# Side-chain recognition between a minibinder and a VOC domain

The target was a VOC domain-containing protein from Bacteroidota.

Target sequence: MNLNHINLVVKEVDPAVHLFTHYLGFSLIVNRNSKMAVLENSHQFVLVLWGQELNRQEGIPEYPENFHIGFYRQDEEAVWELYNKLKGHEGLQLDAEPKKIRNTFGFYFYFEQLMIEISVNPFK

Starting minibinder: SSSDEEERRAQIAKRVMIDEARRRYDALIESGDPDPDERYEEIVDVIADEDDDFGFSREELEEELEELQ

Here is the predicted structure of the unmutated complex.
């Protein structure tokens, strides 16, 4: 059994599409009027970006405390490379540089209120 | 080939959009939403918009949704 997709509710679909396609290894399959998008990565994992307005909700979606998604990079250099690219991108909240995190190395940032962690794979 | 990959991705997008719309409709019904059909049609309108460019006409999409209801 494989985790093969998620539906992520966001306020701004197009900025989310840009983030995931430009920095996080996804390719855009379809974008419906900036209200819903379907993306896929090189592992055929499917990401649906669901605009909060489709739920007739306003404002930035809130997530439970500690909710986050994570991406592994191959080494510390790759983590720094992504950090420096993201730091130059407007609209992302990056508070701290990459550092040792328990048994790995990485950083996190926020897109809207979604926490995203970037780290070296501690398991291999 | 890249055209086979494009066709695969198109079929994935079609199925995913239909399934998410149905999931949303079911959730609206379960929550007792006062206007579930209207809210559902808003989603269908989004999915059907410019669907001809991606292989779904509005008529085709509505037929698929009716058969699965």

Every structure and binding outcome described here was computed rather than measured.

## 1. R9K+V16A+I43L

R9K+V16A+I43L was predicted to be damaging, so the starting design remained the running best. In binder helix 1, K9 lost arginine's salt bridge to target E40 and most of its contact with target I29. A16 settled against target V38, while L43 in helix 2 kept target W50 and added L54. These nonpolar gains may have been too small to offset the losses.

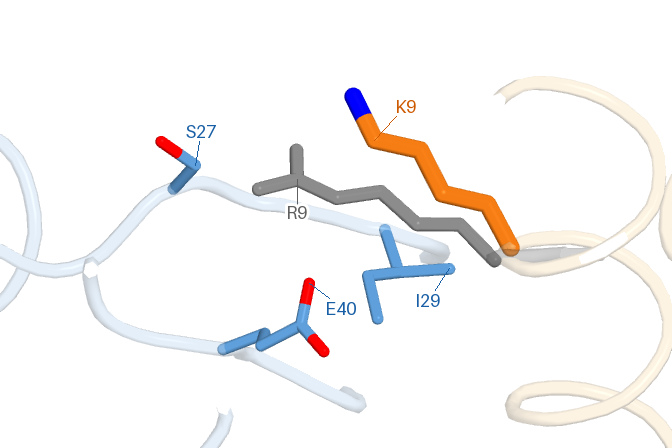
R9K beside target S27, I29 and E40, with the old side chain gray, the new one orange and target residues blue. The close-ups each come from a single predicted structure, whose polar contacts are dashed; some don't hold up in repeat predictions, and the text doesn't count them.

## 2. R24L+E42K

The prediction for R24L+E42K was a damaging one. Binder L24, in helix 1, still lay against target W50 but gave up arginine's hydrogen bond to target N55. In helix 2, E42K removed a salt bridge to target R56. Reversing a complementary charge is a plausible cost, though it was not tested alone.

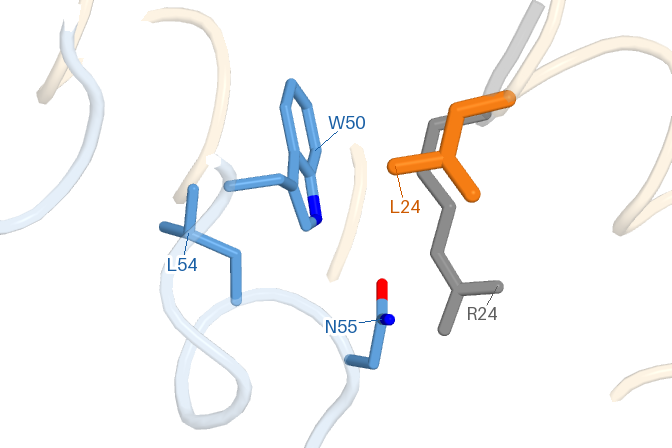
R24L near target W50, L54 and N55.

## 3. D26E+F56I

D26E+F56I was predicted to be advantageous and became the running best. Binder position 26, in helix 1, had no lasting target contact with either acid. In the loop, I56 just grazed target R32, where phenylalanine had no steady partner. These contacts do not explain the gain.

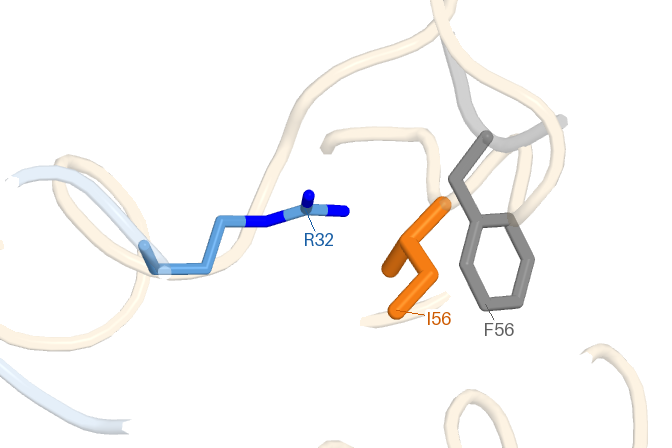
F56I beside target R32.

## 4. R8N

On its own, R8N was predicted to be damaging. Arginine in binder helix 1 had formed a salt bridge with target E40, whereas the shorter, neutral asparagine found no stable partner. This suggests that a long, positive side chain is useful here.

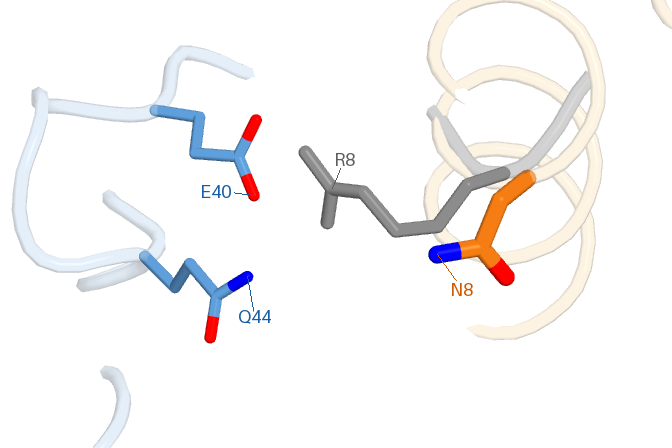
R8N with target E40 and Q44.

## 5. R8E+R39E+V46A

Modelling also found R8E+R39E+V46A damaging. Binder position 8 again lost its salt bridge to target E40. In helix 2, E39 traded a hydrogen bond to the target N55 backbone for a salt bridge with target R56. Binder A46 lost contact with target L54 but made a backbone hydrogen bond to target N33. The new polar links apparently did not repay the losses.

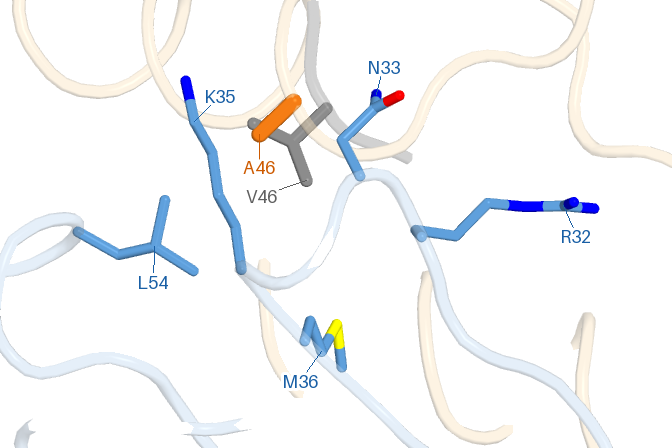
Binder V46A among target N33, K35 and L54.

## 6. R39I+I47L

R39I+I47L, both in binder helix 2, was computed to be damaging. I39 barely reached target R56, and its nonpolar side chain could not replace arginine's hydrogen bond to the target N55 backbone. L47 kept the backbone bond to target R32 and leaned on target M36. Packing against target I29, V30 and W50 also thinned elsewhere, so the cost may have been spread widely.

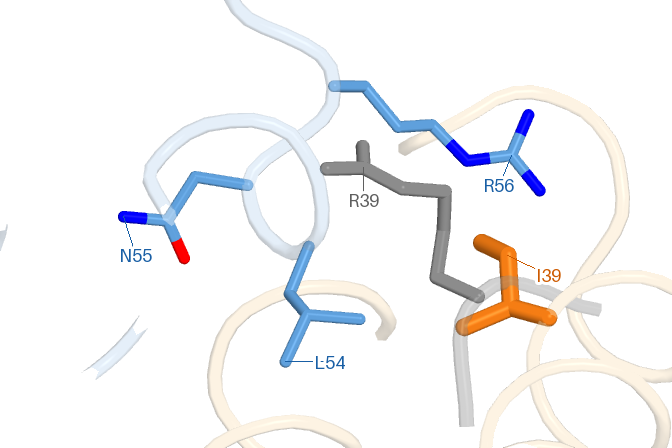
R39I alongside target L54, N55 and R56.

## 7. R24F

The single swap R24F was predicted to be advantageous and was carried forward. Binder F24 lost the hydrogen bond to target N55 but stayed against target W50, and binder I43 gained contact with target L54. An aromatic ring probably suits the broad tryptophan surface. Since that hydrogen bond was dispensable, variant 2 more likely suffered from E42K or a poorer fit of leucine.

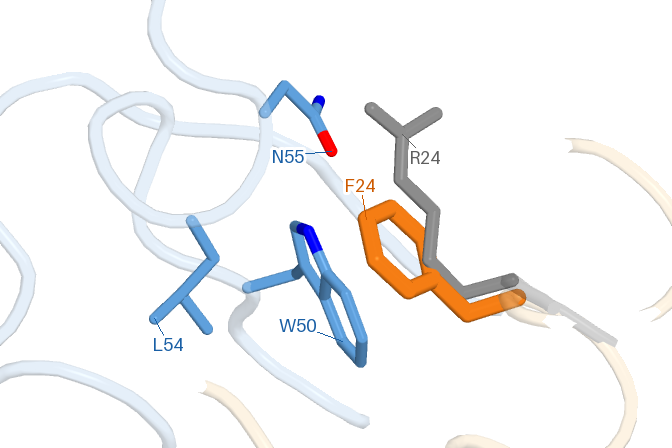
R24F near target W50, L54 and N55.

## 8. I12L+D19R+D49S

Predicted to be advantageous, I12L+D19R+D49S became the running best. In binder helix 1, L12 rested on target V46, which isoleucine had only brushed, and R19 reached target H5, where aspartate had no steady contact. Loop position 49 remained at the fringe of target R32. Wider coverage of the target's strands may explain the gain, but no swap was isolated.

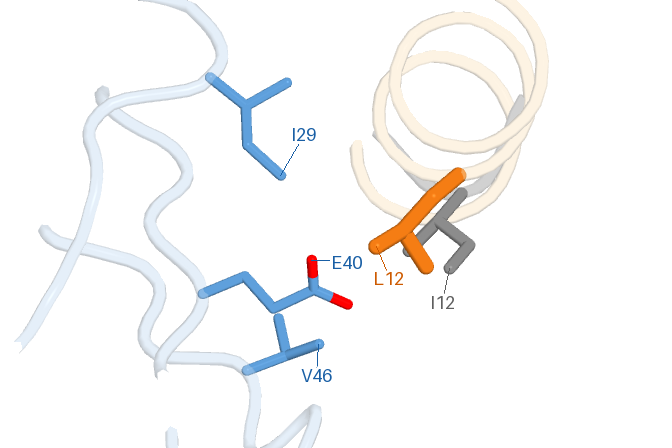
I12L beside target I29, E40 and V46.

## 9. E20D+R39Y

E20D+R39Y was predicted to be severely damaging. In binder helix 1, the shorter D20 preserved the hydrogen bond to target N7 but shifted from target M36 and V48 to W50. Binder Y39 replaced arginine's bond to the target N55 backbone with hydrogen bonds to target N55 itself and the L54 backbone. Contacts remained plentiful and do not readily explain so large a loss.

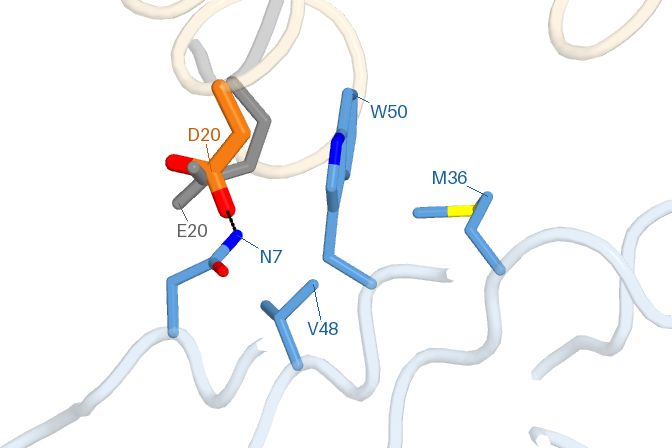
E20D among target N7, M36, V48 and W50.

## 10. I43L+F54T

I43L+F54T was predicted to be tolerated, leaving the running best unchanged. Binder L43 covered target W50 and L54 as isoleucine had. In the loop, binder T54 lost target I29 but still touched V30 and hydrogen-bonded to R32, suggesting that a ring was not essential there.

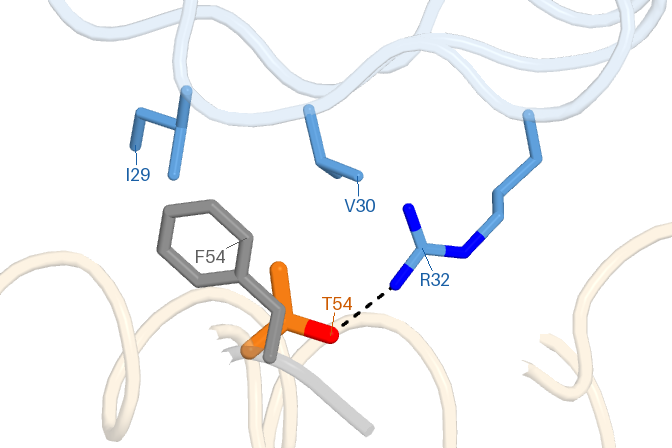
F54T with target I29, V30 and R32.

## 11. R39K

R39K alone was predicted to be damaging. Binder K39 retained the positive charge and the contact with target R56, but lost the hydrogen bond to the target N55 backbone. Arginine's value therefore seems to lie in the reach and geometry of its guanidinium group, despite the like charge nearby.

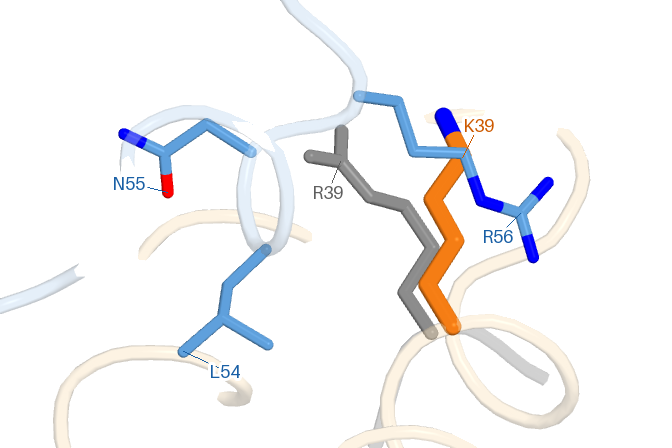
R39K alongside target L54, N55 and R56.

## 12. R9V+M17L+G55P

The predictions tolerated R9V+M17L+G55P, which was not kept. Binder V9 held target I29 without the salt bridge to E40, so losing that bridge probably does not explain variant 1 by itself. In helix 1, L17 kept target R32 and exchanged V30 and M36 for V38. Loop residue P55 lost only a glancing contact with target R32.

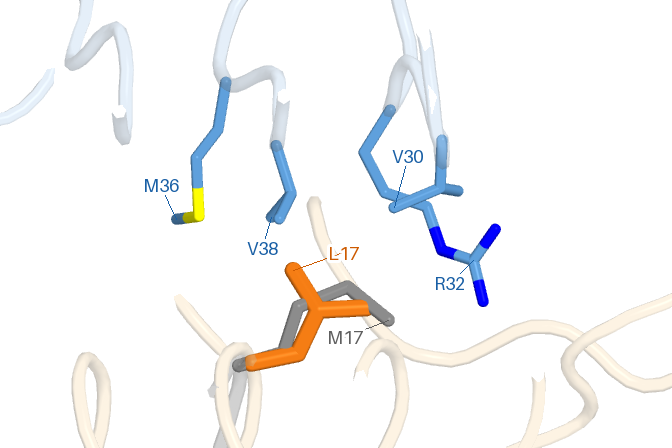
M17L among target V30, R32, M36 and V38.

## 13. R9F+F24K+R39W

Severe damage was predicted for R9F+F24K+R39W. Binder F9 kept target I29 but not E40, and K24 hydrogen-bonded to target N55 while offering no ring to W50. Binder W39 bonded to the backbone of target L54 instead of N55, and binder E42 lost its salt bridge to target R56, which paired with binder D33. The bulky tryptophan may have disturbed this region, though its share is unknown.

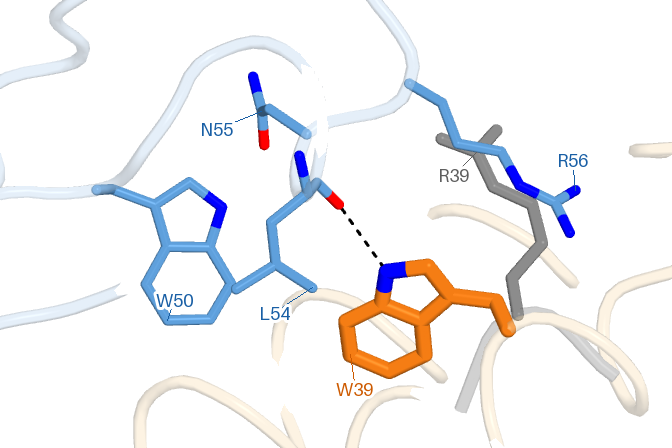
R39W near target W50, L54, N55 and R56.

## 14. I43L

By itself, I43L was predicted to be tolerated and was not retained. Either isomer in the binder contacted target W50 and L54, suggesting that nonpolar bulk mattered more than branching. Binder R39 moved its hydrogen bond from the backbone of target N55 to that of L54 without evident cost.

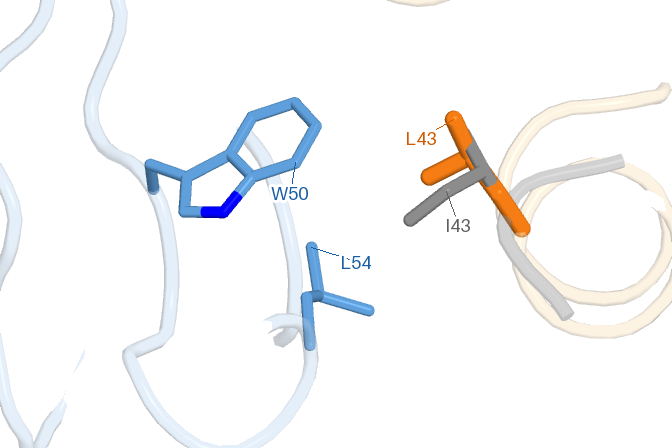
I43L beside target W50 and L54.

## 15. M17L+E38D+R39Y

M17L+E38D+R39Y was computed to be strongly damaging. Binder L17 lost target V30, while position 38 in helix 2 still only skimmed target R56. Binder Y39 lay along target L54, N55 and R56 and even kept the N55 backbone bond. Its recurrence from variant 9 casts suspicion on tyrosine, although the contacts reveal no clear defect.

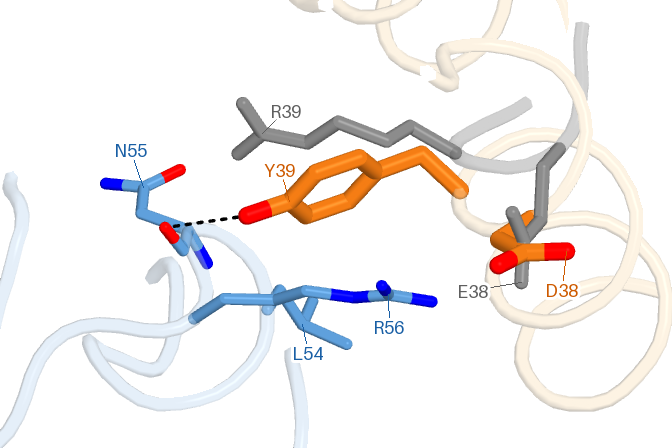
R39Y and E38D with target L54, N55 and R56.

## 16. Q11R+S31A

Q11R+S31A was predicted to be neutral, and the running best stood. Neither position in binder helix 1 engaged the target steadily before or after, which probably accounts for the indifference.

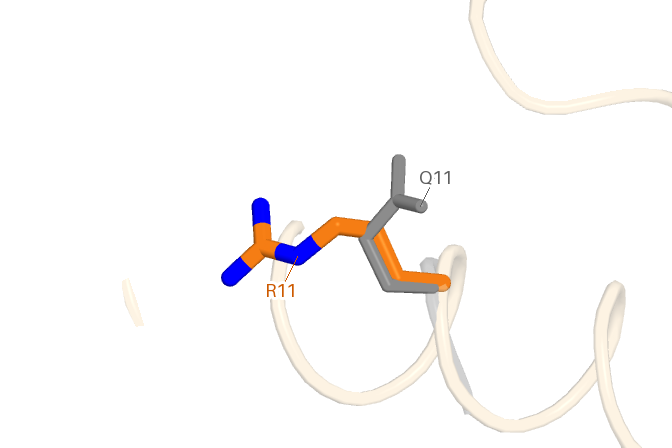
Q11R, with no target residue close enough to draw.

## 17. D37E

D37E was likewise predicted to be tolerated and was not adopted. The swap lengthened an acid in binder helix 2, preserving its charge without giving it a lasting target partner.

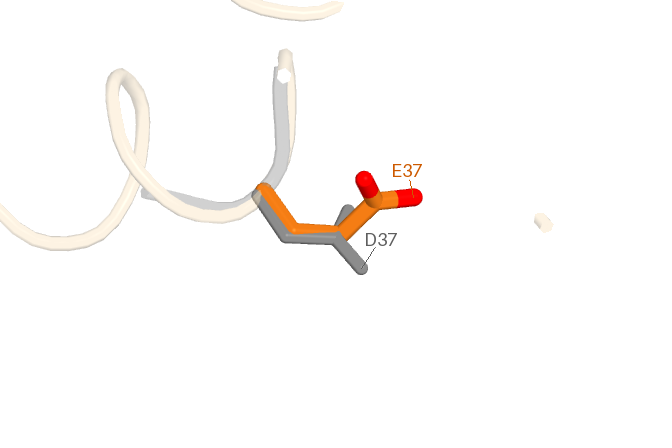
D37E, with no target residue within drawing distance.

## 18. R8E+E20R+D52P

R8E+E20R+D52P was predicted to be severely damaging, and the binder could not be placed reliably on the target. Previously, binder R8 and loop residue D52 had formed salt bridges with target E40 and R32 respectively, and binder E20 had hydrogen-bonded to target N7. Reversing or removing these charges together plausibly undermined recognition, but no new contacts could be assigned.

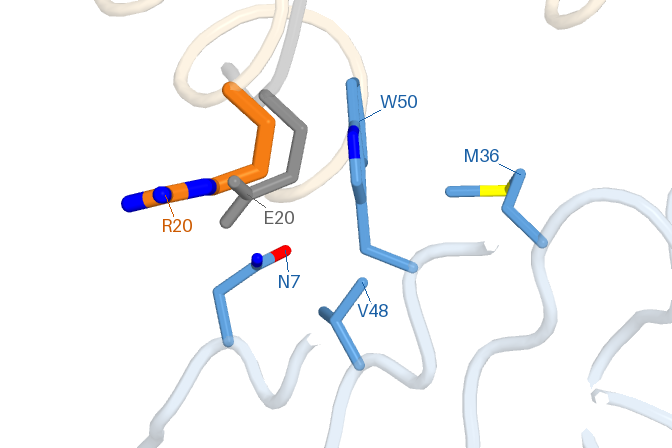
E20R with target N7, M36, V48 and W50.

## 19. L12I+E20D+R39K

For L12I+E20D+R39K, the predicted damage was large. Binder I12 kept its contact with target V46, but K39 lost the bond to the target N55 backbone, and D20 again left target M36 and V48 for W50. The setback exceeded that of R39K alone, pointing to an added cost from the shortened acid, L12I or both.

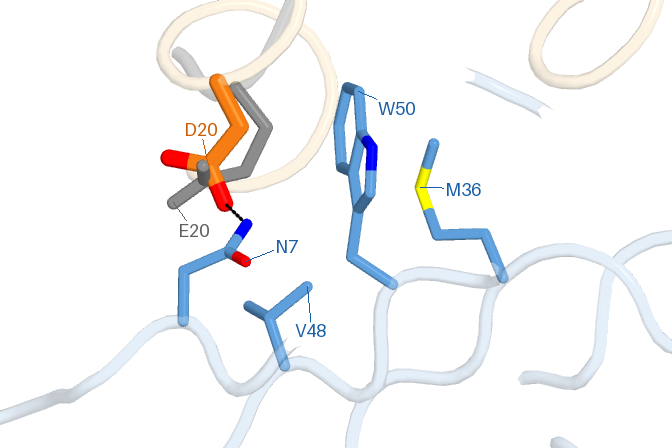
E20D beside target N7, M36, V48 and W50.

## The resulting design

The overall best was variant 8, which carried I12L+D19R+R24F+D26E+D49S+F56I and was predicted to bind far better than the starting design.

Final sequence: SSSDEEERRAQLAKRVMIREARRFYEALIESGDPDPDERYEEIVDVIASEDDDFGISREELEEELEELQ

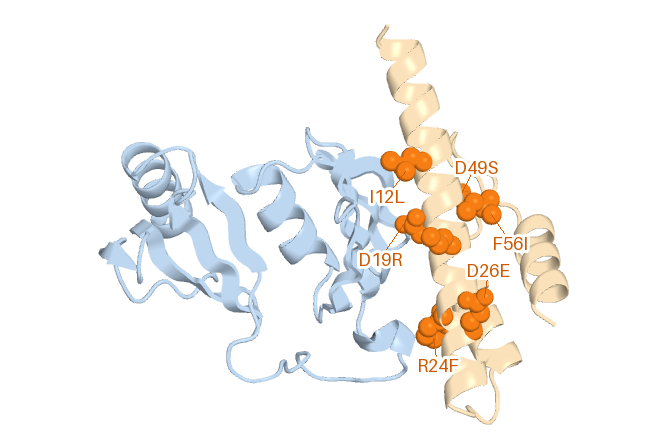
The final complex, with the target pale blue, the binder pale orange and side chains that differ from the start as orange spheres.

## What the target wants from a binder

The clearest preferences came from single swaps. The predictions favored arginine at binder position 8 opposite target E40, phenylalanine at 24 against target W50, and arginine at 39 beside target N55 and R56.

Combined swaps gave weaker support to a full-length glutamate at binder position 20, reaching target N7, M36 and V48, and to acids at 42 and 52, facing target R56 and R32. They also favored binder L12 and R19, introduced together, over target V46 and H5. Nonpolar contacts allowed some latitude: binder position 43 accepted isoleucine or leucine and, in combinations, 9 accepted valine, 17 leucine and 54 threonine.

The predictions argued against replacing binder R8, shortening E20 or reversing the charges of the interface acids. Above all, they favored keeping binder R39, since every variant that replaced it fared worse, even when the substitute preserved its charge or made new contacts.